Substitutions in a minibinder against a Xanthomonadaceae GFA family protein

The surface this binder covers is made largely of loops, with exposed tryptophans, a phenylalanine and a proline set among polar and charged side chains. It belongs to a GFA family protein from Xanthomonadaceae, and the binder is a helical protein of 66 residues.

Target sequence: MQANPTAATPLVATCHCGGTRIEVAVPPPELTACNCSFCSKRGGLWTYYPRDQVVVHATLHRASYSSDRMQHVHYHCARCGCSTHSDLLCSWTEDGPDFSQPRVCVNARLFDGLDLSALPVVELDGRNEW

Starting binder sequence: QINLTPQQLEFILSQLEDGSGGHPAAKHILKYSEREILDFMRKNGFSKEEQEEGIRIRRRVARRRQ

Backbone model:
Amino acid sequence: MQANPTAATPLVATCHCGGTRIEVAVPPPELTACNCSFCSKRGGLWTYYPRDQVVVHATLHRASYSSDRMQHVHYHCARCGCSTHSDLLCSWTEDGPDFSQPRVCVNARLFDGLDLSALPVVELDGRNEW
Amino acid sequence: QINLTPQQLEFILSQLEDGSGGHPAAKHILKYSEREILDFMRKNGFSKEEQEEGIRIRRRVARRRQ
Repeated sequence: MQANPTAATPLVATCHCGGTRIEVAVPPPELTACNCSFCSKRGGLWTYYPRDQVVVHATLHRASYSSDRMQHVHYHCARCGCSTHSDLLCSWTEDGPDFSQPRVCVNARLFDGLDLSALPVVELDGRNEW
Repeated sequence: QINLTPQQLEFILSQLEDGSGGHPAAKHILKYSEREILDFMRKNGFSKEEQEEGIRIRRRVARRRQ
């Protein structure tokens, strides 16, 4: 139970081997679980930040996946296999994708010291929605 | 009358092509009829191939809503 956030320290996510280190300015307000094929096979639990709220410090073994048509870039650690983060070109609004608001997606399972069970989870049904 | 730029439409379609990760994209493509999308794509210089692909994607998304 924390009573005073005035001395808040950035939350840190690391892959298993430590080769990727990500700092975020604030704890995630919610998590996203997506059951689409890509997300299911990576096993991630996603949280999204404006680009200026995320600092990627270490990328010793960073590898990426992007298809020509997806245009997002999805990163993982090539040494230990963890899905780590993604560079997303937009945020989604009621009026469609907003490219003036790019996002960084972080695999929240990598956050050190974060109790994921305490956060709300938004379920996305990518397998059945289309 | 489509409230999207050509870039937005192209991106929406790219997210729906192979079934991964594009859930917000599905609602945006279904807001508009096939005719509206085709007319928009034609007016905005999309190739014949892009037009055909866009309609195929929308049809697949619409069928999965049934």

All structures and effects here are computed, by comparing predicted interfaces, and none is measured. Every substitution is in the binder. Each variant is made from and compared with the current lead, the best design so far, which at first is the starting sequence.

1. Would ordering F11K/R65Y be a cause for regret? Result: Probably, as predicted binding gets worse. Binder Phe11, in helix 1, nestles among target His72, Cys90, Trp92, Pro97 and Phe99, while Arg65 in helix 4 only grazes target Glu129. The variant cannot be placed reliably. Putting a charge in that largely nonpolar pocket is the likelier cause, though it is not tested alone.

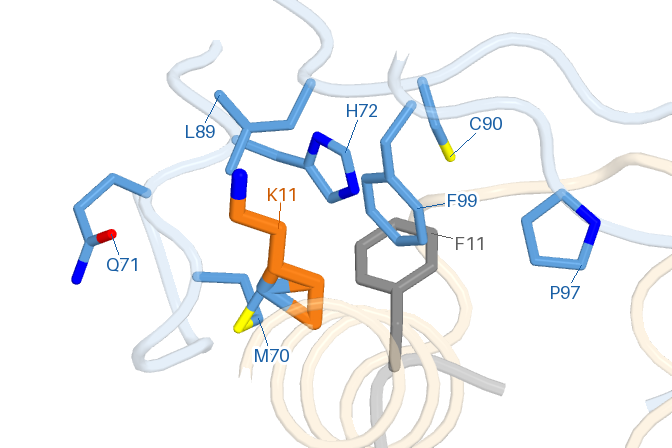
F11K near target His72, Cys90, Pro97 and Phe99, with the old side chain gray, the new one orange and target residues blue. Only one of the repeated predictions is pictured each time, with dashes for its possible hydrogen bonds; the text follows the consensus of the predictions, so the two can differ.

2. Is L16A/E17D expected to retain less affinity than the current lead? Result: Yes, it retains less. In helix 1, binder Glu17 forms a salt bridge with target Arg69, and Leu16 has no consistent partner. The variant's position is uncertain. Aspartate's shorter reach or the loss of leucine's bulk could be responsible.

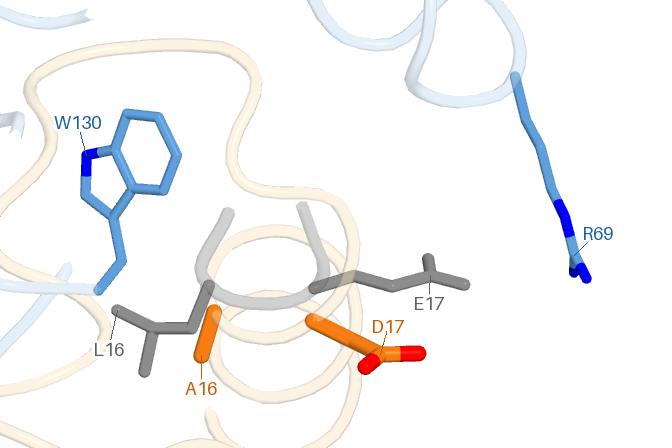
L16A/E17D with target Arg69 and Trp130.

3. Is Q7R/S14D predicted to bind more strongly? Result: Yes, it appears to, and it becomes the current lead. Binder Arg7 lies against target Phe99, as glutamine did. Further along helix 1, Ser14 only brushed target Arg69 and Met70, whereas Asp14 settles against Arg69. An acid beside arginine is a plausible benefit, but the two substitutions share the credit.

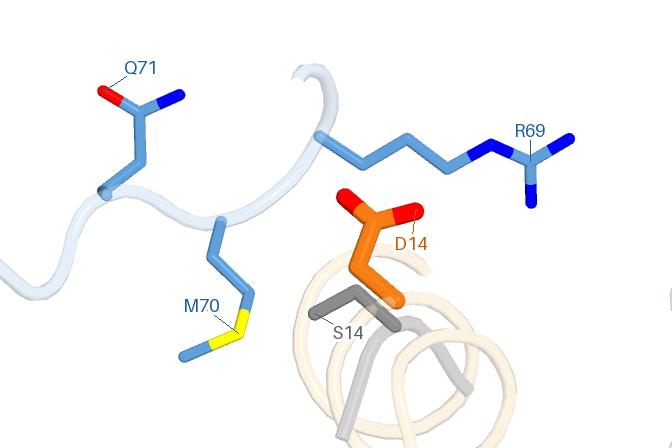
S14D beside target Arg69, Met70 and Gln71.

4. What is Q8E likely to do to binding? Result: It is predicted to diminish it. Binder Gln8, in helix 1, touches target Pro97 and hydrogen-bonds to its backbone. Glutamate keeps the touch but loses the bond, presumably because it cannot donate hydrogen to a carbonyl. Binder Glu17 also leaves target Arg69.

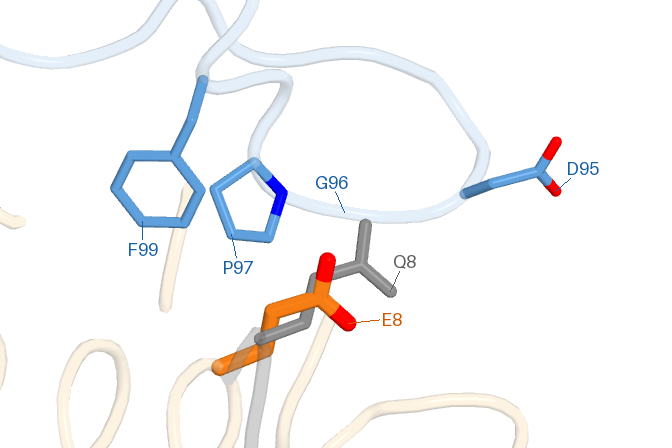
Q8E beside target Asp95, Gly96, Pro97 and Phe99.

5. How would R7E change engagement with the target? Result: It weakens predicted engagement. Binder Arg7 rested on target Phe99, but Glu7 only skims target Gln71. The binder shifts: Gln8 and Ile12 move onto Phe99, and Gln8 and Phe11 lose target Pro97. Giving up the backbone hydrogen bond to Pro97 may be the main cost.

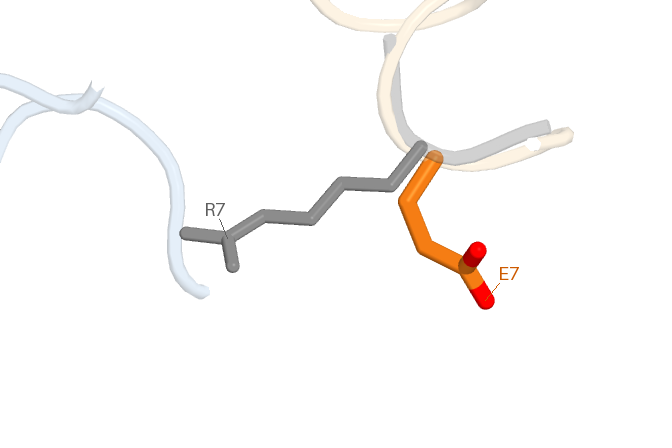
R7E, with the old binder laid onto the new pose and no target residue close enough to draw.

6. Would I regret ordering E17K/E53A? Result: Not really, since predicted binding is about the same, and the lead stays. Binder Glu17 and Glu53, the latter in helix 4, both give up target Arg69. Lys17 instead forms a salt bridge with target Asp68, and binder Glu10 takes over Arg69. The new charge pairs may offset the old.

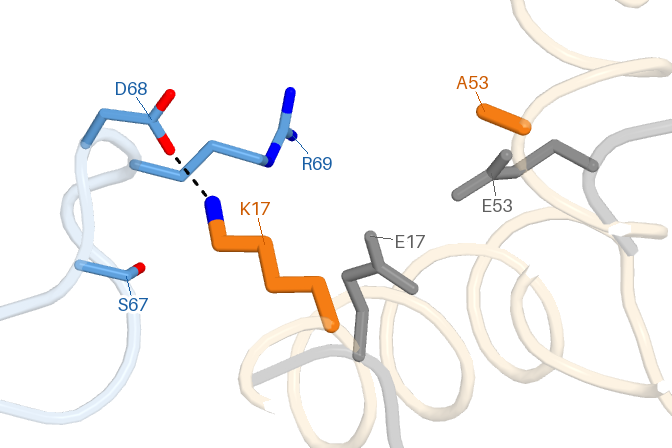
E17K/E53A with target Ser67, Asp68 and Arg69.

7. Does I12F/H28L retain less predicted affinity than the current lead? Result: Yes, far less. Binder Ile12 sits against target Trp92 and Pro97. His28, in helix 2, meets target Trp92, Glu94 and Gly96 and hydrogen-bonds to the Thr93 backbone. No dependable complex emerges for the variant. Leucine's side chain cannot make that bond, and phenylalanine may crowd the loop, so either could be at fault.

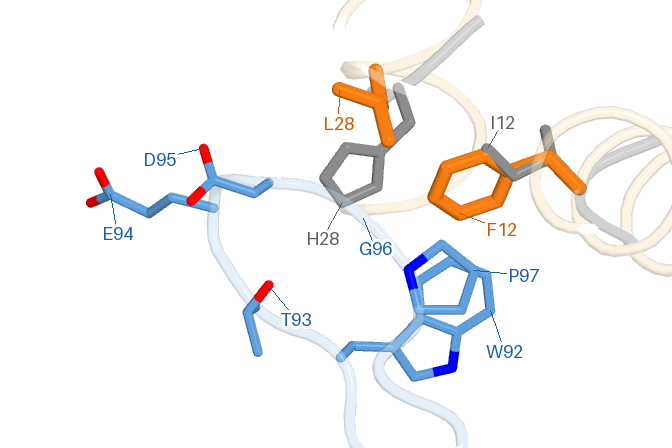
I12F/H28L laid onto the earlier design's pose, beside the target loop from Trp92 to Pro97.

8. Is F11I/A26G predicted to bind more strongly? Result: No, it appears to bind far more weakly, with no trustworthy placement. Isoleucine is nonpolar but lacks the broad ring that binder Phe11 lays among target His72, Trp92 and Phe99. Glycine removes the methyl with which Ala26 touches target Trp130, and may loosen helix 2. Their effects cannot be separated.

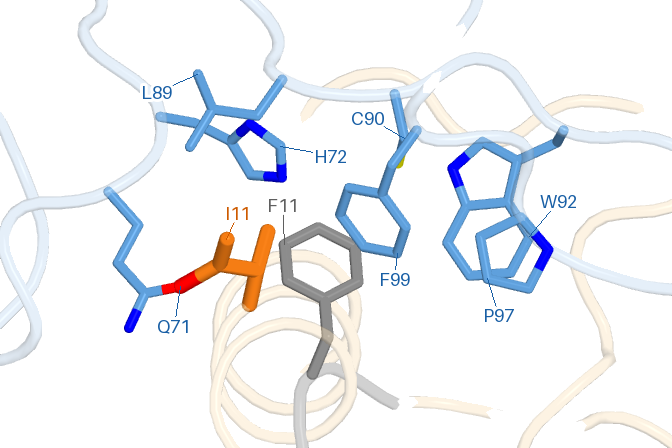
F11I among target His72, Cys90, Trp92, Pro97 and Phe99.

9. What is R7E/P24H likely to do to binding? Result: Little, by the prediction, so the lead is kept. Binder Glu7 loses target Phe99, and Arg65 leaves target Trp130. In helix 2, His24 leans on target Trp92 as proline did. Since R7E alone fares worse, histidine may compensate, although the contacts do not show how.

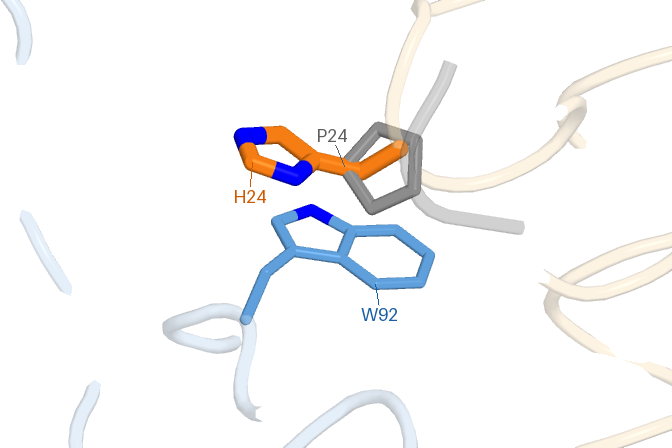
P24H beside target Trp92.

10. How would F11Y/A25Y change engagement? Result: Modelled engagement weakens. Binder Tyr11 keeps target Cys90, Pro97 and Phe99 and adds Gln71, but loses His72 and Trp92. Tyr25, in helix 2, touches Trp92 as alanine did, while binder Ile12 and His28 lose it. The added hydroxyl or the new ring may be prying the binder off this tryptophan.

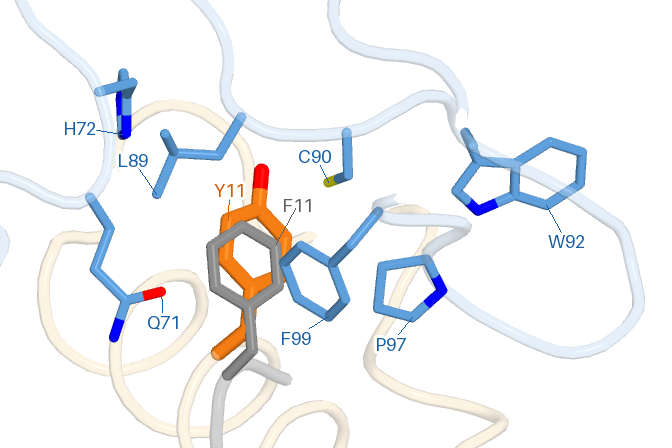
F11Y among target Gln71, His72, Cys90, Trp92, Pro97 and Phe99.

11. Is Q8L/D18E an order I would regret? Result: Very probably, as predicted binding is far worse. Leucine cannot supply the hydrogen bond from binder Gln8 to the target Pro97 backbone. Glutamate lengthens Asp18, which sits against target Ser67 at the end of helix 1. The variant's placement is too uncertain to show which matters more.

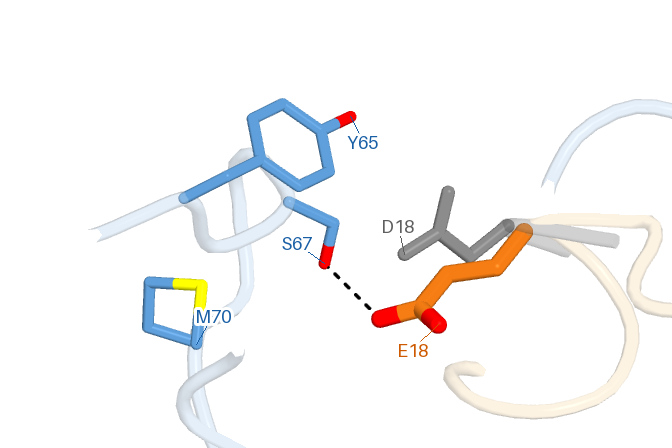
D18E near target Tyr65, Ser67 and Met70.

12. Is D14E/E53R expected to retain less affinity? Result: Yes, it retains less. Binder Glu14 only grazes target Arg69 and Met70, and Arg53 forfeits the salt bridge with Arg69. The binder moves, and Gln8 loses its bond to target Pro97. Loosening both acidic contacts with Arg69 together plausibly lets helix 1 slide.

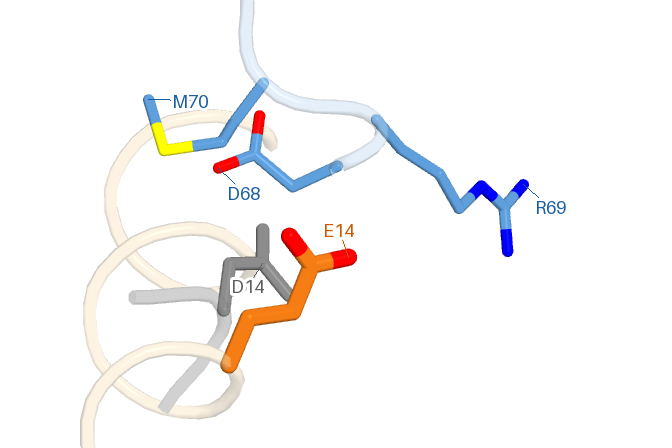
D14E beside target Asp68, Arg69 and Met70.

13. Is D18E/V61I predicted to bind more strongly? Result: No, it appears weaker. Binder Glu18 loses target Ser67, and Ile61 in helix 4 loses valine's faint touch on target Trp130. Binder Glu17 also leaves target Arg69, and Lys31 drops its bond to the target Glu94 backbone. Each substitution adds just one carbon, suggesting a close fit at one site at least.

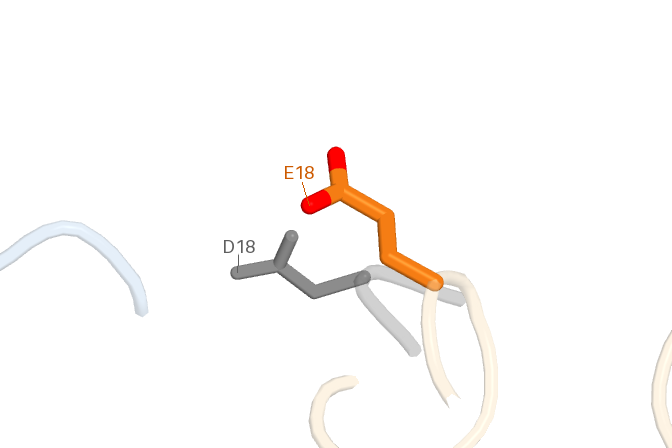
D18E, with the old binder laid onto the new pose and no target residue close enough to draw.

14. What is G21Q/P24Q likely to do to binding? Result: It is predicted to enhance it greatly, and this variant becomes the current lead. Binder Gly21, in the loop after helix 1, had no lasting contact, but Gln21 touches and hydrogen-bonds to target His72 and Trp92. Gln24 keeps proline's contact with Trp92. Binder Leu16 and Arg64 gain target Trp130 as Ala26 and Arg65 lose it. Filling the space at position 21 looks important, though neither substitution is isolated.

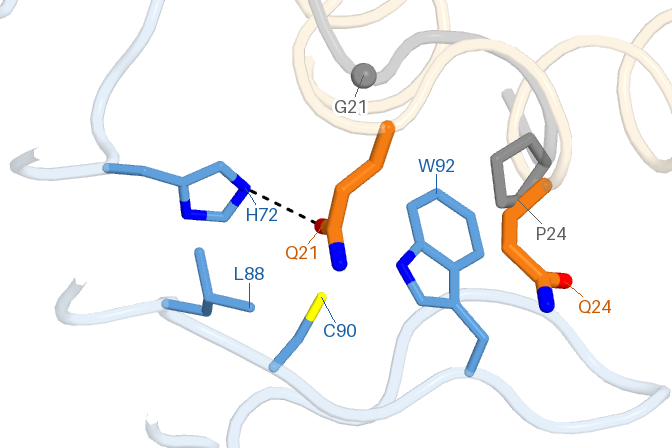
G21Q/P24Q with target His72, Leu88, Cys90 and Trp92.

15. How would Q8L change engagement? Result: Predicted engagement weakens sharply. Binder Leu8 still touches target Pro97 but cannot bond to its backbone. Binder Arg7 loses target Phe99, and Phe11 loses target Gln71 and Leu89. Glutamate also lost this bond and fared worse, suggesting that the glutamine amide holds helix 1 in position.

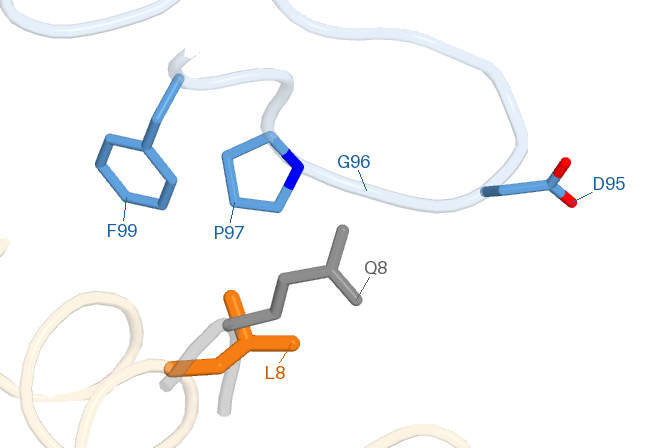
Q8L beside target Asp95, Gly96, Pro97 and Phe99.

16. Would I regret ordering S20F? Result: No, predicted binding improves, and it becomes the current lead. Binder Ser20, in the loop, hydrogen-bonded to target His74. Phe20 instead fits among target Phe38, Cys39, His74 and Leu88, and the binder's Gly19 backbone gains a bond to target Trp130. Covering this largely nonpolar patch seems to outweigh the loss of serine's bond and those from binder Gln15 and Gln21 to target Met70 and His72.

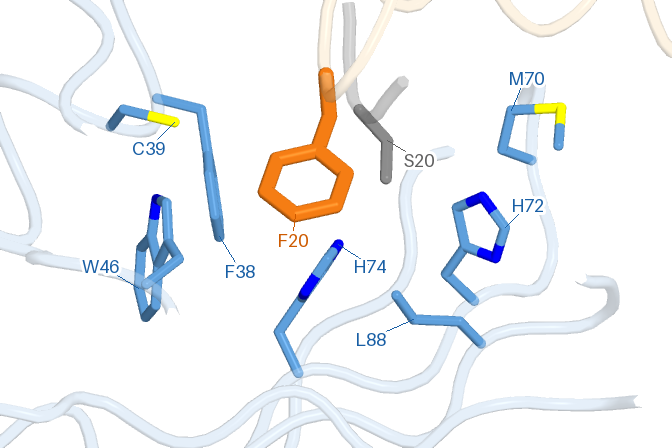
S20F among target Phe38, Cys39, Trp46, His74 and Leu88.

17. Does D18Q retain less predicted affinity than the current lead? Result: Yes, it retains less. Binder Asp18 now hydrogen-bonds to target Ser67 and touches Arg69 and Met70. Gln18 keeps only Met70, and binder Glu17 loses Arg69 too. Both glutamate variants also fared worse, so aspartate's short reach probably matters, perhaps along with its charge.

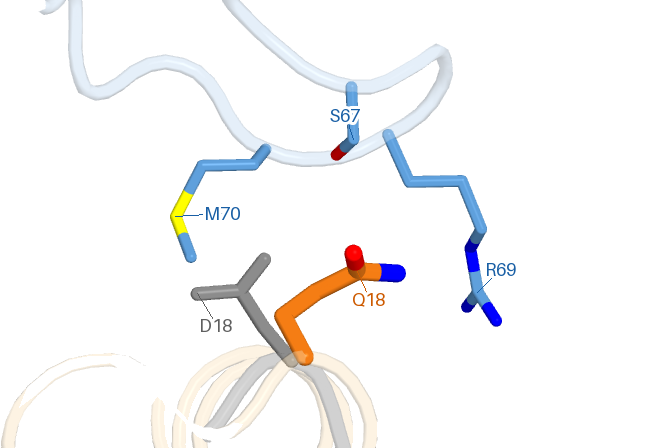
D18Q beside target Ser67, Arg69 and Met70.

18. Is L16F/Q21N predicted to bind more strongly? Result: No, it appears far weaker. Binder Gln21 now hydrogen-bonds to target Tyr48, whereas the shorter Asn21 only touches target Trp92. Phe16 meets target Trp130 as leucine did, but binder Gly19 and His23 lose that residue. Lost reach, added bulk or both may unsettle the loop.

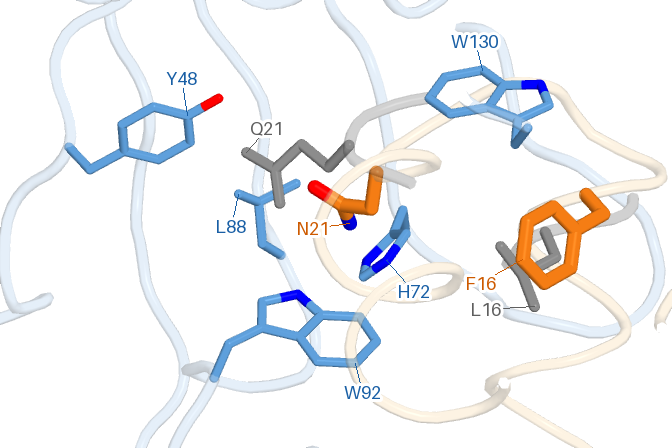
L16F/Q21N with target Tyr48, His72, Trp92 and Trp130.

19. What is R7K/R65S likely to do to binding? Result: Probably little, as the prediction is about level and the lead stays. Binder Lys7 rests on target Phe99 as arginine did, consistent with their similar long, positive side chains. Ser65 gives up the contact with target Glu129, which seems dispensable in this pairing.

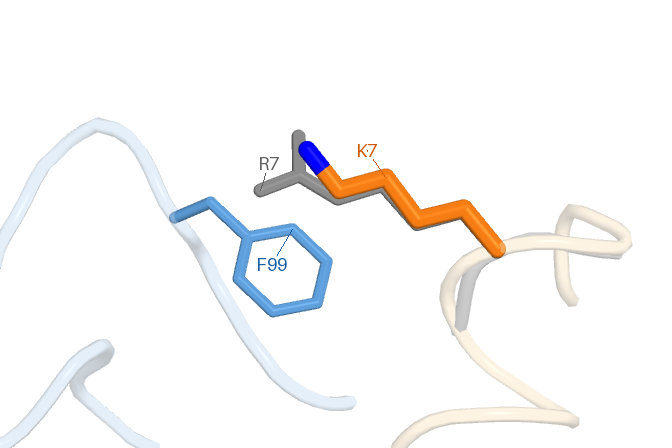
R7K beside target Phe99.

The best design overall is variant 16, which carries Q7R/S14D/S20F/G21Q/P24Q. It is predicted to bind far better than the starting design, and its interface is modelled with confidence.

Final binder sequence: QINLTPRQLEFILDQLEDGFQGHQAAKHILKYSEREILDFMRKNGFSKEEQEEGIRIRRRVARRRQ

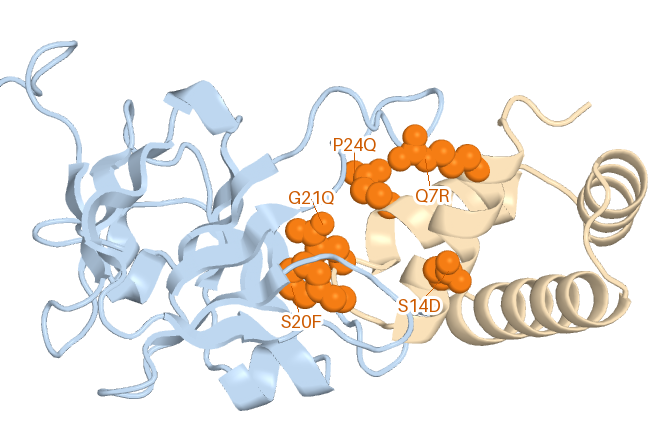
The whole final complex, with the target pale blue, the binder pale orange and the side chains that differ from the start as orange spheres.

The predictions favor a binder that grips the target loop from Trp92 to Phe99. Binder position 8 needs glutamine's hydrogen bond to the Pro97 backbone. Phe11 fills the neighboring pocket, with Ile12 and His28 alongside, although these three were changed only in pairs. Arginine or lysine suits position 7.

Around target Ser67 and Arg69, the predictions favor short acids at binder positions 14 and 18, with the clearer evidence at 18. In the binder's loop, they favor phenylalanine at 20 to cover target Phe38 and Leu88, and glutamine at 21 to reach polar partners, accompanied by Gln24 against target Trp92. Binder positions 17, 53 and 65 tolerate some changes without a predicted gain.

The predictions argue against removing the hydrogen-bond donor at binder position 8 or lengthening the side chain at 18. More tentatively, they discourage replacing Phe11 or His28, shortening Gln21, and adding aromatic bulk at 12, 16 or 25, next to the target's tryptophans.